Scientist: The target is an Hpt domain-containing protein from Spartinivicinus.

Target sequence: MIESHVDLDAILELKAVMEDEFAMLVETFMRDSSMRIEGMASAIAESDAYRLRELAHSMKGSCFNMGIMPLGNMCLTLEEKGKKGDIRGTETVLADIEQEYKLVEGFLKSTIN

Starting binder: KRFRRGGGEEEENAELKELLEIVRKLIREVLEEVREALEEMEESGEDDDDDTTKIIEEAFEVVGALVKILRELKELMR

Predicted structure:
């Protein structure tokens, strides 16, 4: 159920009010999110808790602004671990983020075709 | 202006439609800046440039605020 992964009403409202610019917003979100996920993987591999915190914080913000709450909450979890300097378990959270992002990405691509 | 009437609904809708267009234009300009920043990151190979990352963060915050304004304007058109 896509409604459990995104605020469908919010996304459809965004599409309606943004008209031609909606595709640009979605494409921008997807490029930015992909780059941040890659960055978070690198930060975890290097045990760089500060960089992990900063990337997760940014992606959390983008997700919340788009109404993509479960993905944003997973980013919040990773941000909190980064704040504590606790790298343990972050690979599992990132795997959850990657899986959730794949679902969200598929949906978002369908809104702009 | 305590009293208004006449053809107010059609004129209010036209004015609100103009405001919506202005907000859309602002969103497009912000997204163009983000797209340019992302292209620079890809060409340079620097994924974690702090200045570029902050520009993108601020842009999405601006987009979120503008979308909220668009939603409020649409409710006023009802």
């Amino acid at each position: 159920m896509i409604e459990s992964h995104v605020d469908l009403d919010a996304i459809l409202e965004l599409k309606a009010v943004m008209e031609d610019e909606f595709a640009m917003l979605v494409e921008t979100f997807m490029r930015d999110s992909s780059m941040r996920i890659e960055g978070m993987a690198s930060a975890i591999a290097e045990s760089d808790a500060y960089r992990l915190r900063e990337l997760a914080h940014s992606m959390k913000g983008s997700c919340f602004n788009m109404g993509i709450m479960p993905l944003g909450n997973m980013c919040l979890t990773l941000e909190e671990k980064g704040k504590k300097g606790d790298i343990r378990g972050t690979e599992t959270v990132l795997a959850d983020i990657e899986q959730e992002y794949k679902l969200v990405e598929g949906f978002l691509k369908s809104t702009i075709n | 202006k305590r009293f208004r009437r006449g053809g107010g609904e059609e004129e209010e809708n036209a004015e609100l439609k103009e405001l919506l267009e202005i907000v859309r234009k602002l969103i497009r300009e912000v997204l163009e800046e983000v797209r340019e920043a992302l292209e620079e990151m890809e060409e340079s190979g620097e994924d974690d440039d702090d200045d570029t990352t902050k520009i993108i963060e601020e842009a999405f915050e601006v987009v979120g605020a503008l979308v909220k304004i668009l939603r409020e304007l649409k409710e006023l058109m009802r």

Colleague: All the structures and changes in binding here are predictions, not measurements.

Scientist: What happens with binder Leu31 to Asp and Arg71 to Ile?

Colleague: The pair is expected to reduce affinity, so the start remains the reference. Leu31, on the first helix, packs against target Met24, Leu25 and Thr28, while Arg71, on the second, meets target Glu13. The mutant has no reliable pose. Burying a charge in that largely nonpolar patch may be costly, but the replacements aren't separated.

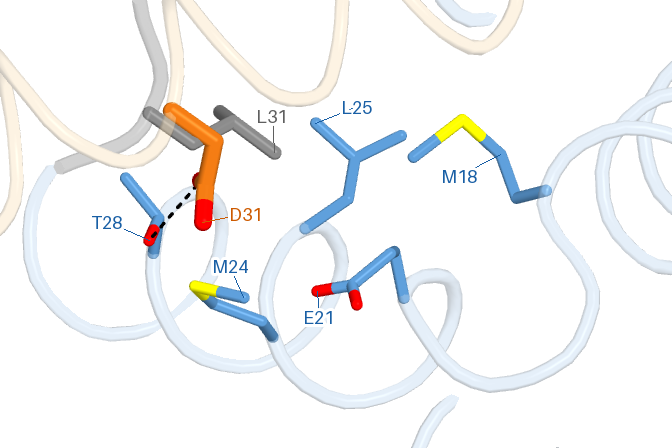
Leu31 to Asp near target Met24, Leu25 and Thr28, with the old side chain gray, the new one orange and target residues blue. Only one of the repeated predictions is pictured each time, with dashes for its possible hydrogen bonds; the discussion ignores those that don't recur across predictions.

Scientist: And binder Glu32 to Asn?

Colleague: Predicted affinity is essentially unchanged, and the reference stays. Both side chains rest on target Met24, suggesting that this contact doesn't need a charge.

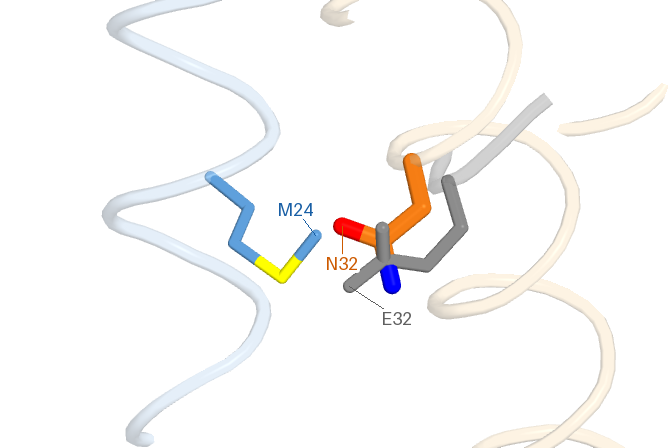
Glu32 to Asn beside target Met24.

Scientist: How about Asp48 to Trp, Glu57 to Ser and Phe60 to Arg in the binder?

Colleague: They are expected to reduce affinity and aren't kept. Loop position 48 trades a salt bridge with target Arg51 for packing on Met35 and Arg36. Ser57 still hydrogen-bonds to target Ser58. Arg60 loses the phenylalanine's contacts with target Thr28 and Asn65 and, despite bonding to Ser62, brings positive charge near Arg36, possibly causing repulsion.

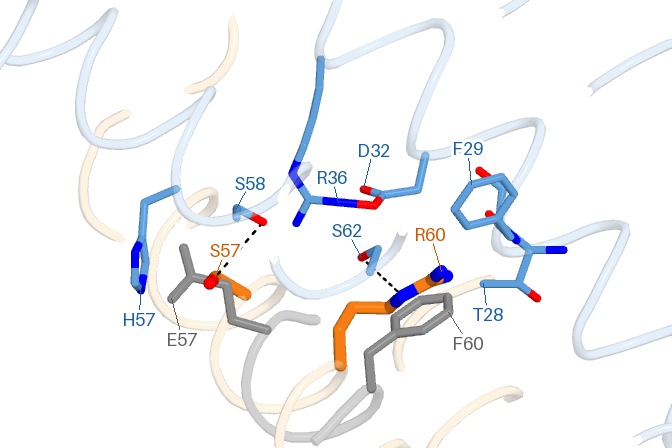
Phe60 to Arg and Glu57 to Ser, with target Thr28, Phe29, Arg36, Ser58 and Ser62.

Scientist: What does binder Ile27 to Val do?

Colleague: Little change in affinity is expected, so isoleucine stays. Valine is a carbon smaller but still reaches target Met18 from the first helix.

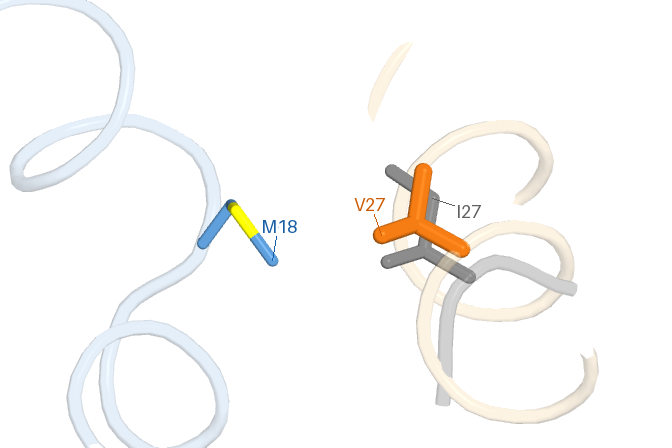
Ile27 to Val beside target Met18.

Scientist: And binder Ile56 to Lys?

Colleague: Lysine is expected to reduce affinity and is dropped. Ile56, on the second helix, lies against target Asp32, but the mutant's placement is uncertain. Nearby target Arg36 might repel the added charge.

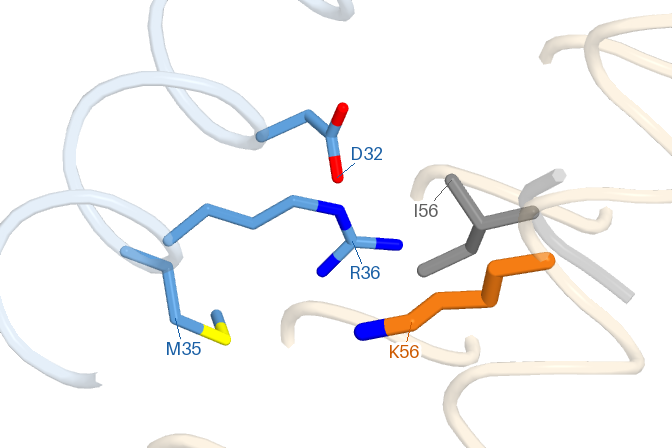
Ile56 to Lys near target Asp32, Met35 and Arg36.

Scientist: Suppose the binder has Ile27 to Met and Ile56 to Asn.

Colleague: Affinity is expected to stay about level, leaving the reference in place. Met27 keeps the packing on target Met18, while Asn56 only grazes target Asp32 and Arg36. Close packing at 56 seems dispensable.

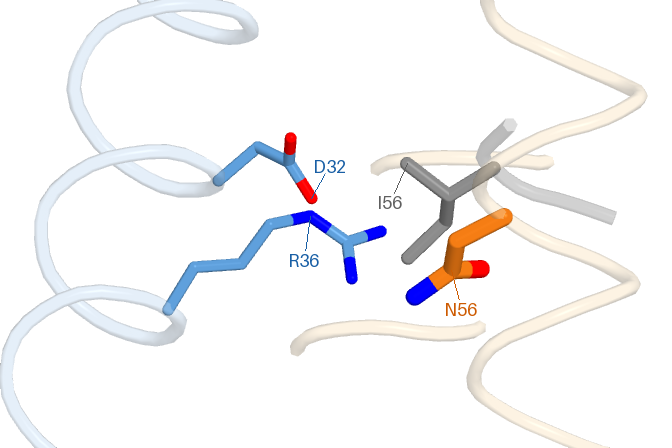
Ile56 to Asn near target Asp32 and Arg36.

Scientist: What about binder Phe60 to Trp?

Colleague: It is expected to enhance affinity greatly, and becomes the reference. Tryptophan, on the second helix, retains packing on target Thr28, Phe29 and Ser62 and the backbone hydrogen bond to Asn65. It also reaches target Leu25 and hydrogen-bonds to Asp32. A larger ring with an NH donor probably suits this nonpolar site with an acidic edge, even though binder Glu57 loses its hydrogen bond to target Ser58.

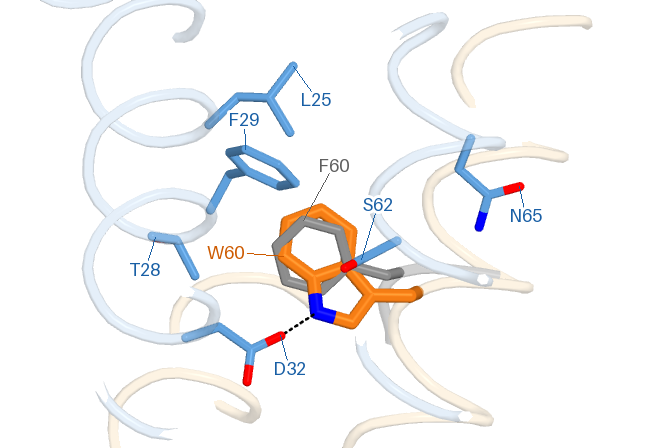
Phe60 to Trp among target Leu25, Thr28, Phe29, Asp32, Ser62 and Asn65.

Scientist: Now binder Ile56 to Ala with Glu57 to Tyr?

Colleague: Reduced affinity is expected, so neither carries forward. Position 56, already marginal in this reference, slips away from target Asp32, and Tyr57 lies on target Ser58 as glutamate does. Such small contact changes don't explain the result.

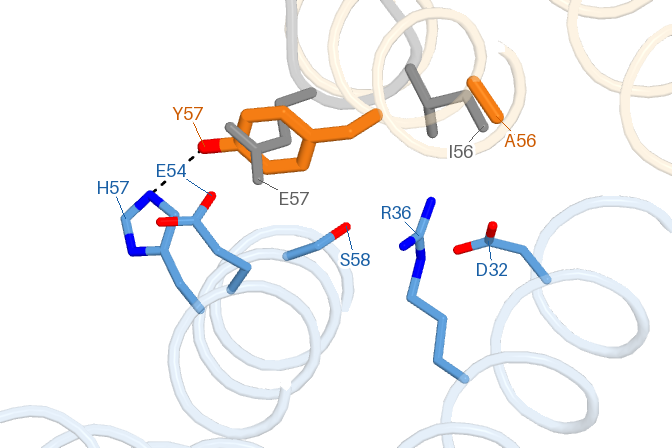
Glu57 to Tyr and Ile56 to Ala, with target Asp32, Arg36, His57 and Ser58.

Scientist: And binder Val63 to Gly with Leu70 to Phe?

Colleague: This mutant is expected to reduce affinity sharply and is set aside. In the reference, Val63 brushes target Leu25, and Leu70 packs on target Val17 and Met18. No dependable pose emerges for the mutant. Glycine could loosen the second helix, or phenylalanine could crowd the interface.

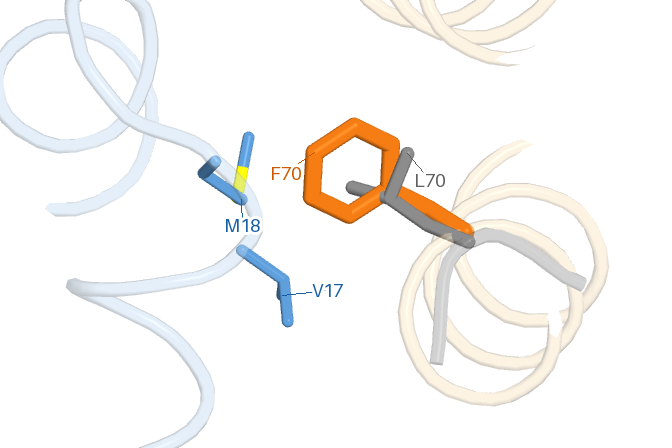
Leu70 to Phe near target Val17 and Met18, with the mutant laid onto the reference's pose.

Scientist: How do binder Glu32 to Leu and Arg35 to Lys fare?

Colleague: No real shift in affinity is predicted, and the reference holds. Leu32 still sits on target Met24. Lys35 keeps the arginine's contact with target Thr28 but loses Met24, apparently at little net cost.

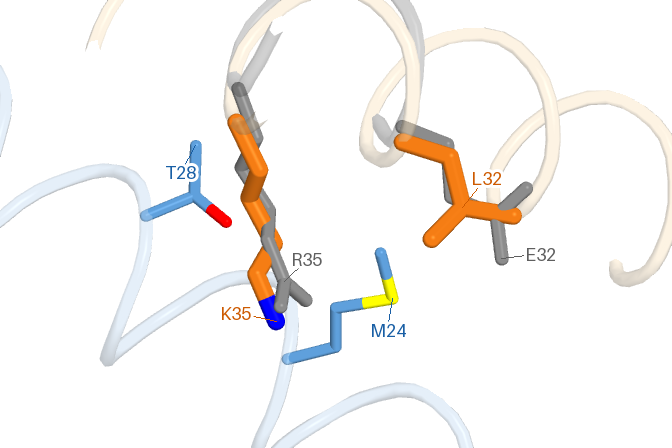
Arg35 to Lys and Glu32 to Leu beside target Met24 and Thr28.

Scientist: Take Arg35 to Gln, Ile56 to Phe and Leu70 to Ile in the binder.

Colleague: Together they are expected to reduce affinity, so none stays. Gln35 adds a hydrogen bond to target Thr28 and Phe56 packs on target Arg36, but Ile70 loses target Met18, keeping only Val17. That loss may outweigh the gains, though it isn't isolated.

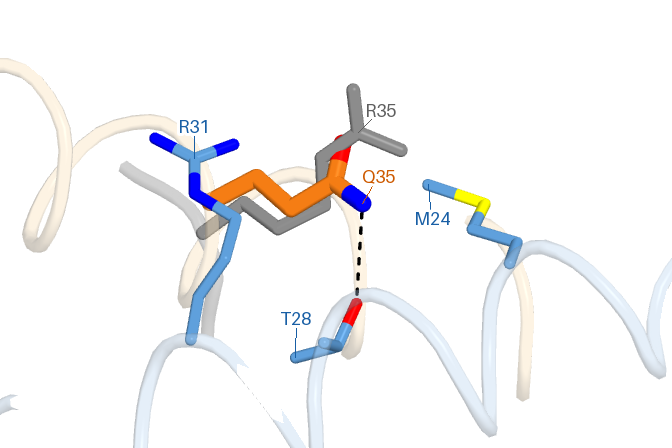
Arg35 to Gln near target Met24, Thr28 and Arg31.

Scientist: What of binder Glu39 to Leu and Glu57 to Leu?

Colleague: Expected affinity is much the same, and so the reference stands. Position 39 gives up its salt bridge to target Arg31, while Leu57 packs on target His57 as well as Ser58. The effects may cancel, or both may be minor.

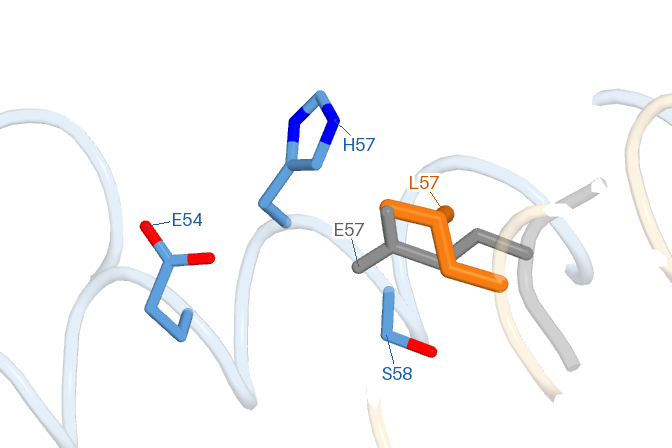
Glu57 to Leu near target Glu54, His57 and Ser58.

Scientist: And binder Val34 to Tyr with Glu75 to Asp?

Colleague: A large reduction in affinity is expected, and both are discarded. Tyr34 keeps the valine's contact with target Thr28 and hydrogen-bonds to Asp32. However, binder Leu38 loses its packing on target Asp32, and binder Glu39 its bridge to target Arg31. Position 75 remains acidic near target Glu13. The bulky ring may displace the first helix, although it isn't tested alone.

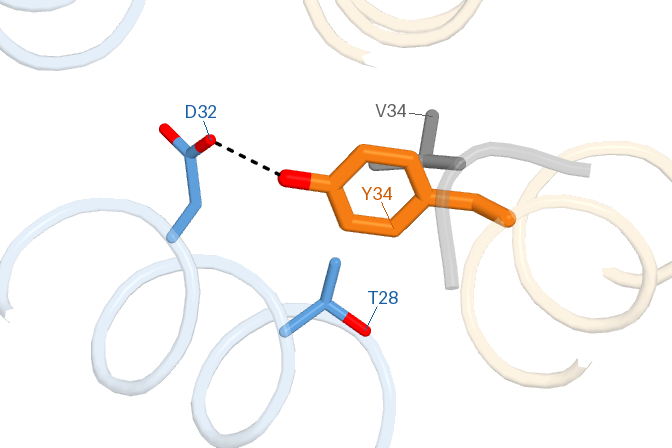
Val34 to Tyr beside target Thr28 and Asp32.

Scientist: How about binder Asp47 to Glu and Leu70 to Thr?

Colleague: They are expected to reduce affinity, so we keep the reference. In the loop, Glu47 preserves the salt bridge to target Arg51, and binder Asp48 gains one, but the longer acid approaches target Glu38. Thr70, like Ile70, holds target Val17 and misses Met18. Repulsion or thinner packing could be responsible.

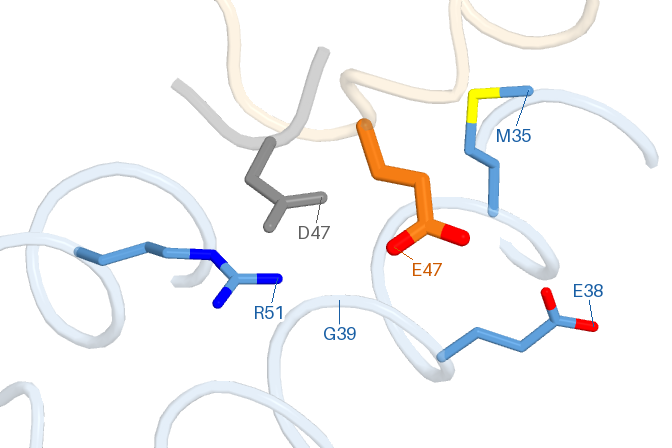
Asp47 to Glu near target Glu38 and Arg51, with the old binder laid onto the new pose.

Scientist: What about binder Ile27 to Val with Arg71 to Lys?

Colleague: This pair is expected to enhance affinity, making it the new reference. Val27 still packs on target Met18. Lys71 lies against target Glu13, giving up the arginine's salt bridge there and its hydrogen bond to the target Ala10 backbone. Valine alone was neutral in the starting binder, which hints at lysine, but the contacts don't explain the gain.

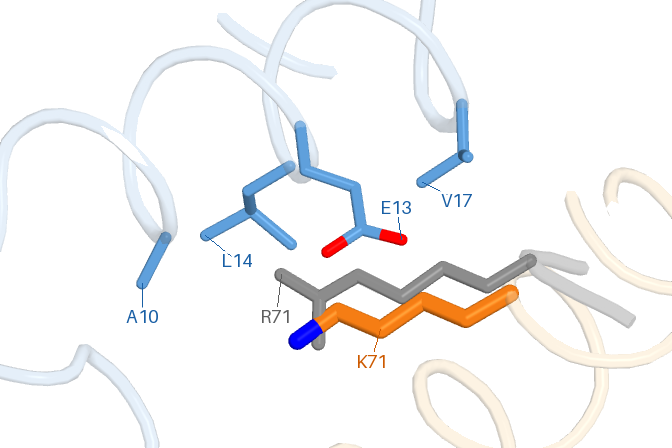
Arg71 to Lys near target Ala10, Glu13, Leu14 and Val17.

Scientist: And Arg35 to Asn, Thr53 to Asn and Glu57 to Ser in the binder?

Colleague: Enhanced affinity is expected, and all three join the reference. Asn35 leaves target Met24 but hydrogen-bonds to Thr28. On the second helix, Asn53 hydrogen-bonds to target Arg36, which threonine scarcely reaches. Ser57 swaps a hydrogen bond to target His57 for packing on Ser58. Short polar groups may fit these polar partners well, but no single replacement can take the credit.

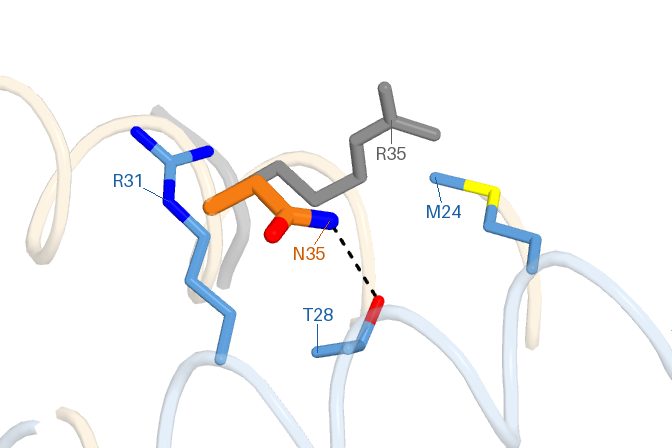
Arg35 to Asn near target Met24, Thr28 and Arg31.

Scientist: What happens with binder Glu39 to Gln and Glu61 to Leu?

Colleague: Affinity is expected to hold roughly steady, so neither is adopted. Gln39 hydrogen-bonds to target Arg31, which the glutamate now only skims. Leu61 makes glancing contact with target Asn65, where glutamate has no stable partner. Both positions look peripheral.

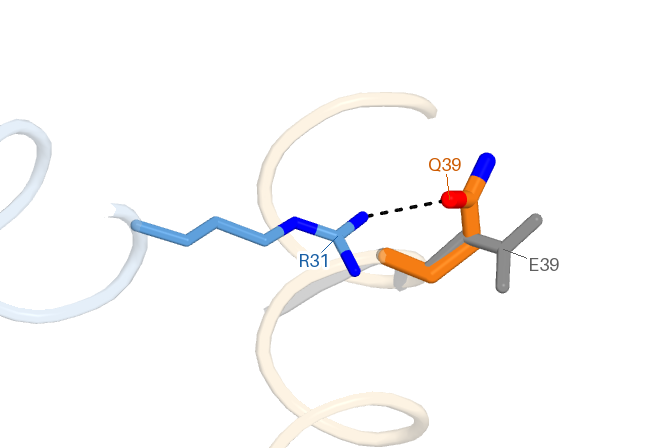
Glu39 to Gln beside target Arg31.

Scientist: Which design comes out best overall?

Colleague: The one carrying Val27, Asn35, Asn53, Ser57, Trp60 and Lys71. It has a confidently modelled interface and is expected to enhance affinity greatly over the start.

Final binder: KRFRRGGGEEEENAELKELLEIVRKLVREVLEEVNEALEEMEESGEDDDDDTNKIISEAWEVVGALVKILKELKELMR

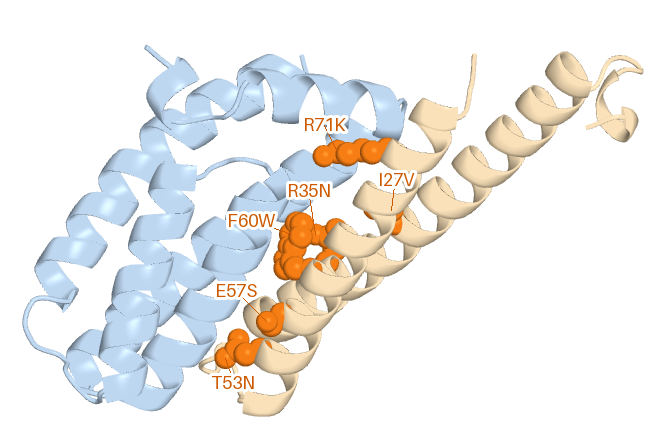
The final complex, with the target pale blue, the binder pale orange and side chains that differ from the start as orange spheres.

Scientist: So what does this target want from a binder?

Colleague: Most clearly, the predictions favor tryptophan at binder position 60, packing by target Leu25 and Phe29 and bonding to Asp32. Around it they favor aliphatic side chains: binder Leu31 and a compact Val34 over target Thr28, Leu38 by target Met35, Val27 on target Met18, and Leu70 on target Val17.

At the edges, the favored design has asparagines at 35 and 53 bonding to target Thr28 and Arg36, serine at 57 and lysine at 71. Binder Arg24, Arg28, Glu42 and Asp48 pair with target Glu19, Glu21, Arg31 and Arg51, respectively, though none is tested alone. Binder positions 32 and 39 appear tolerant.

The predictions disfavor lysine at binder position 56. Less certainly, because these come in combinations, they argue against charge at 31 or 60, a bulky ring at 34, glycine at 63, and exchanging the leucine at 70.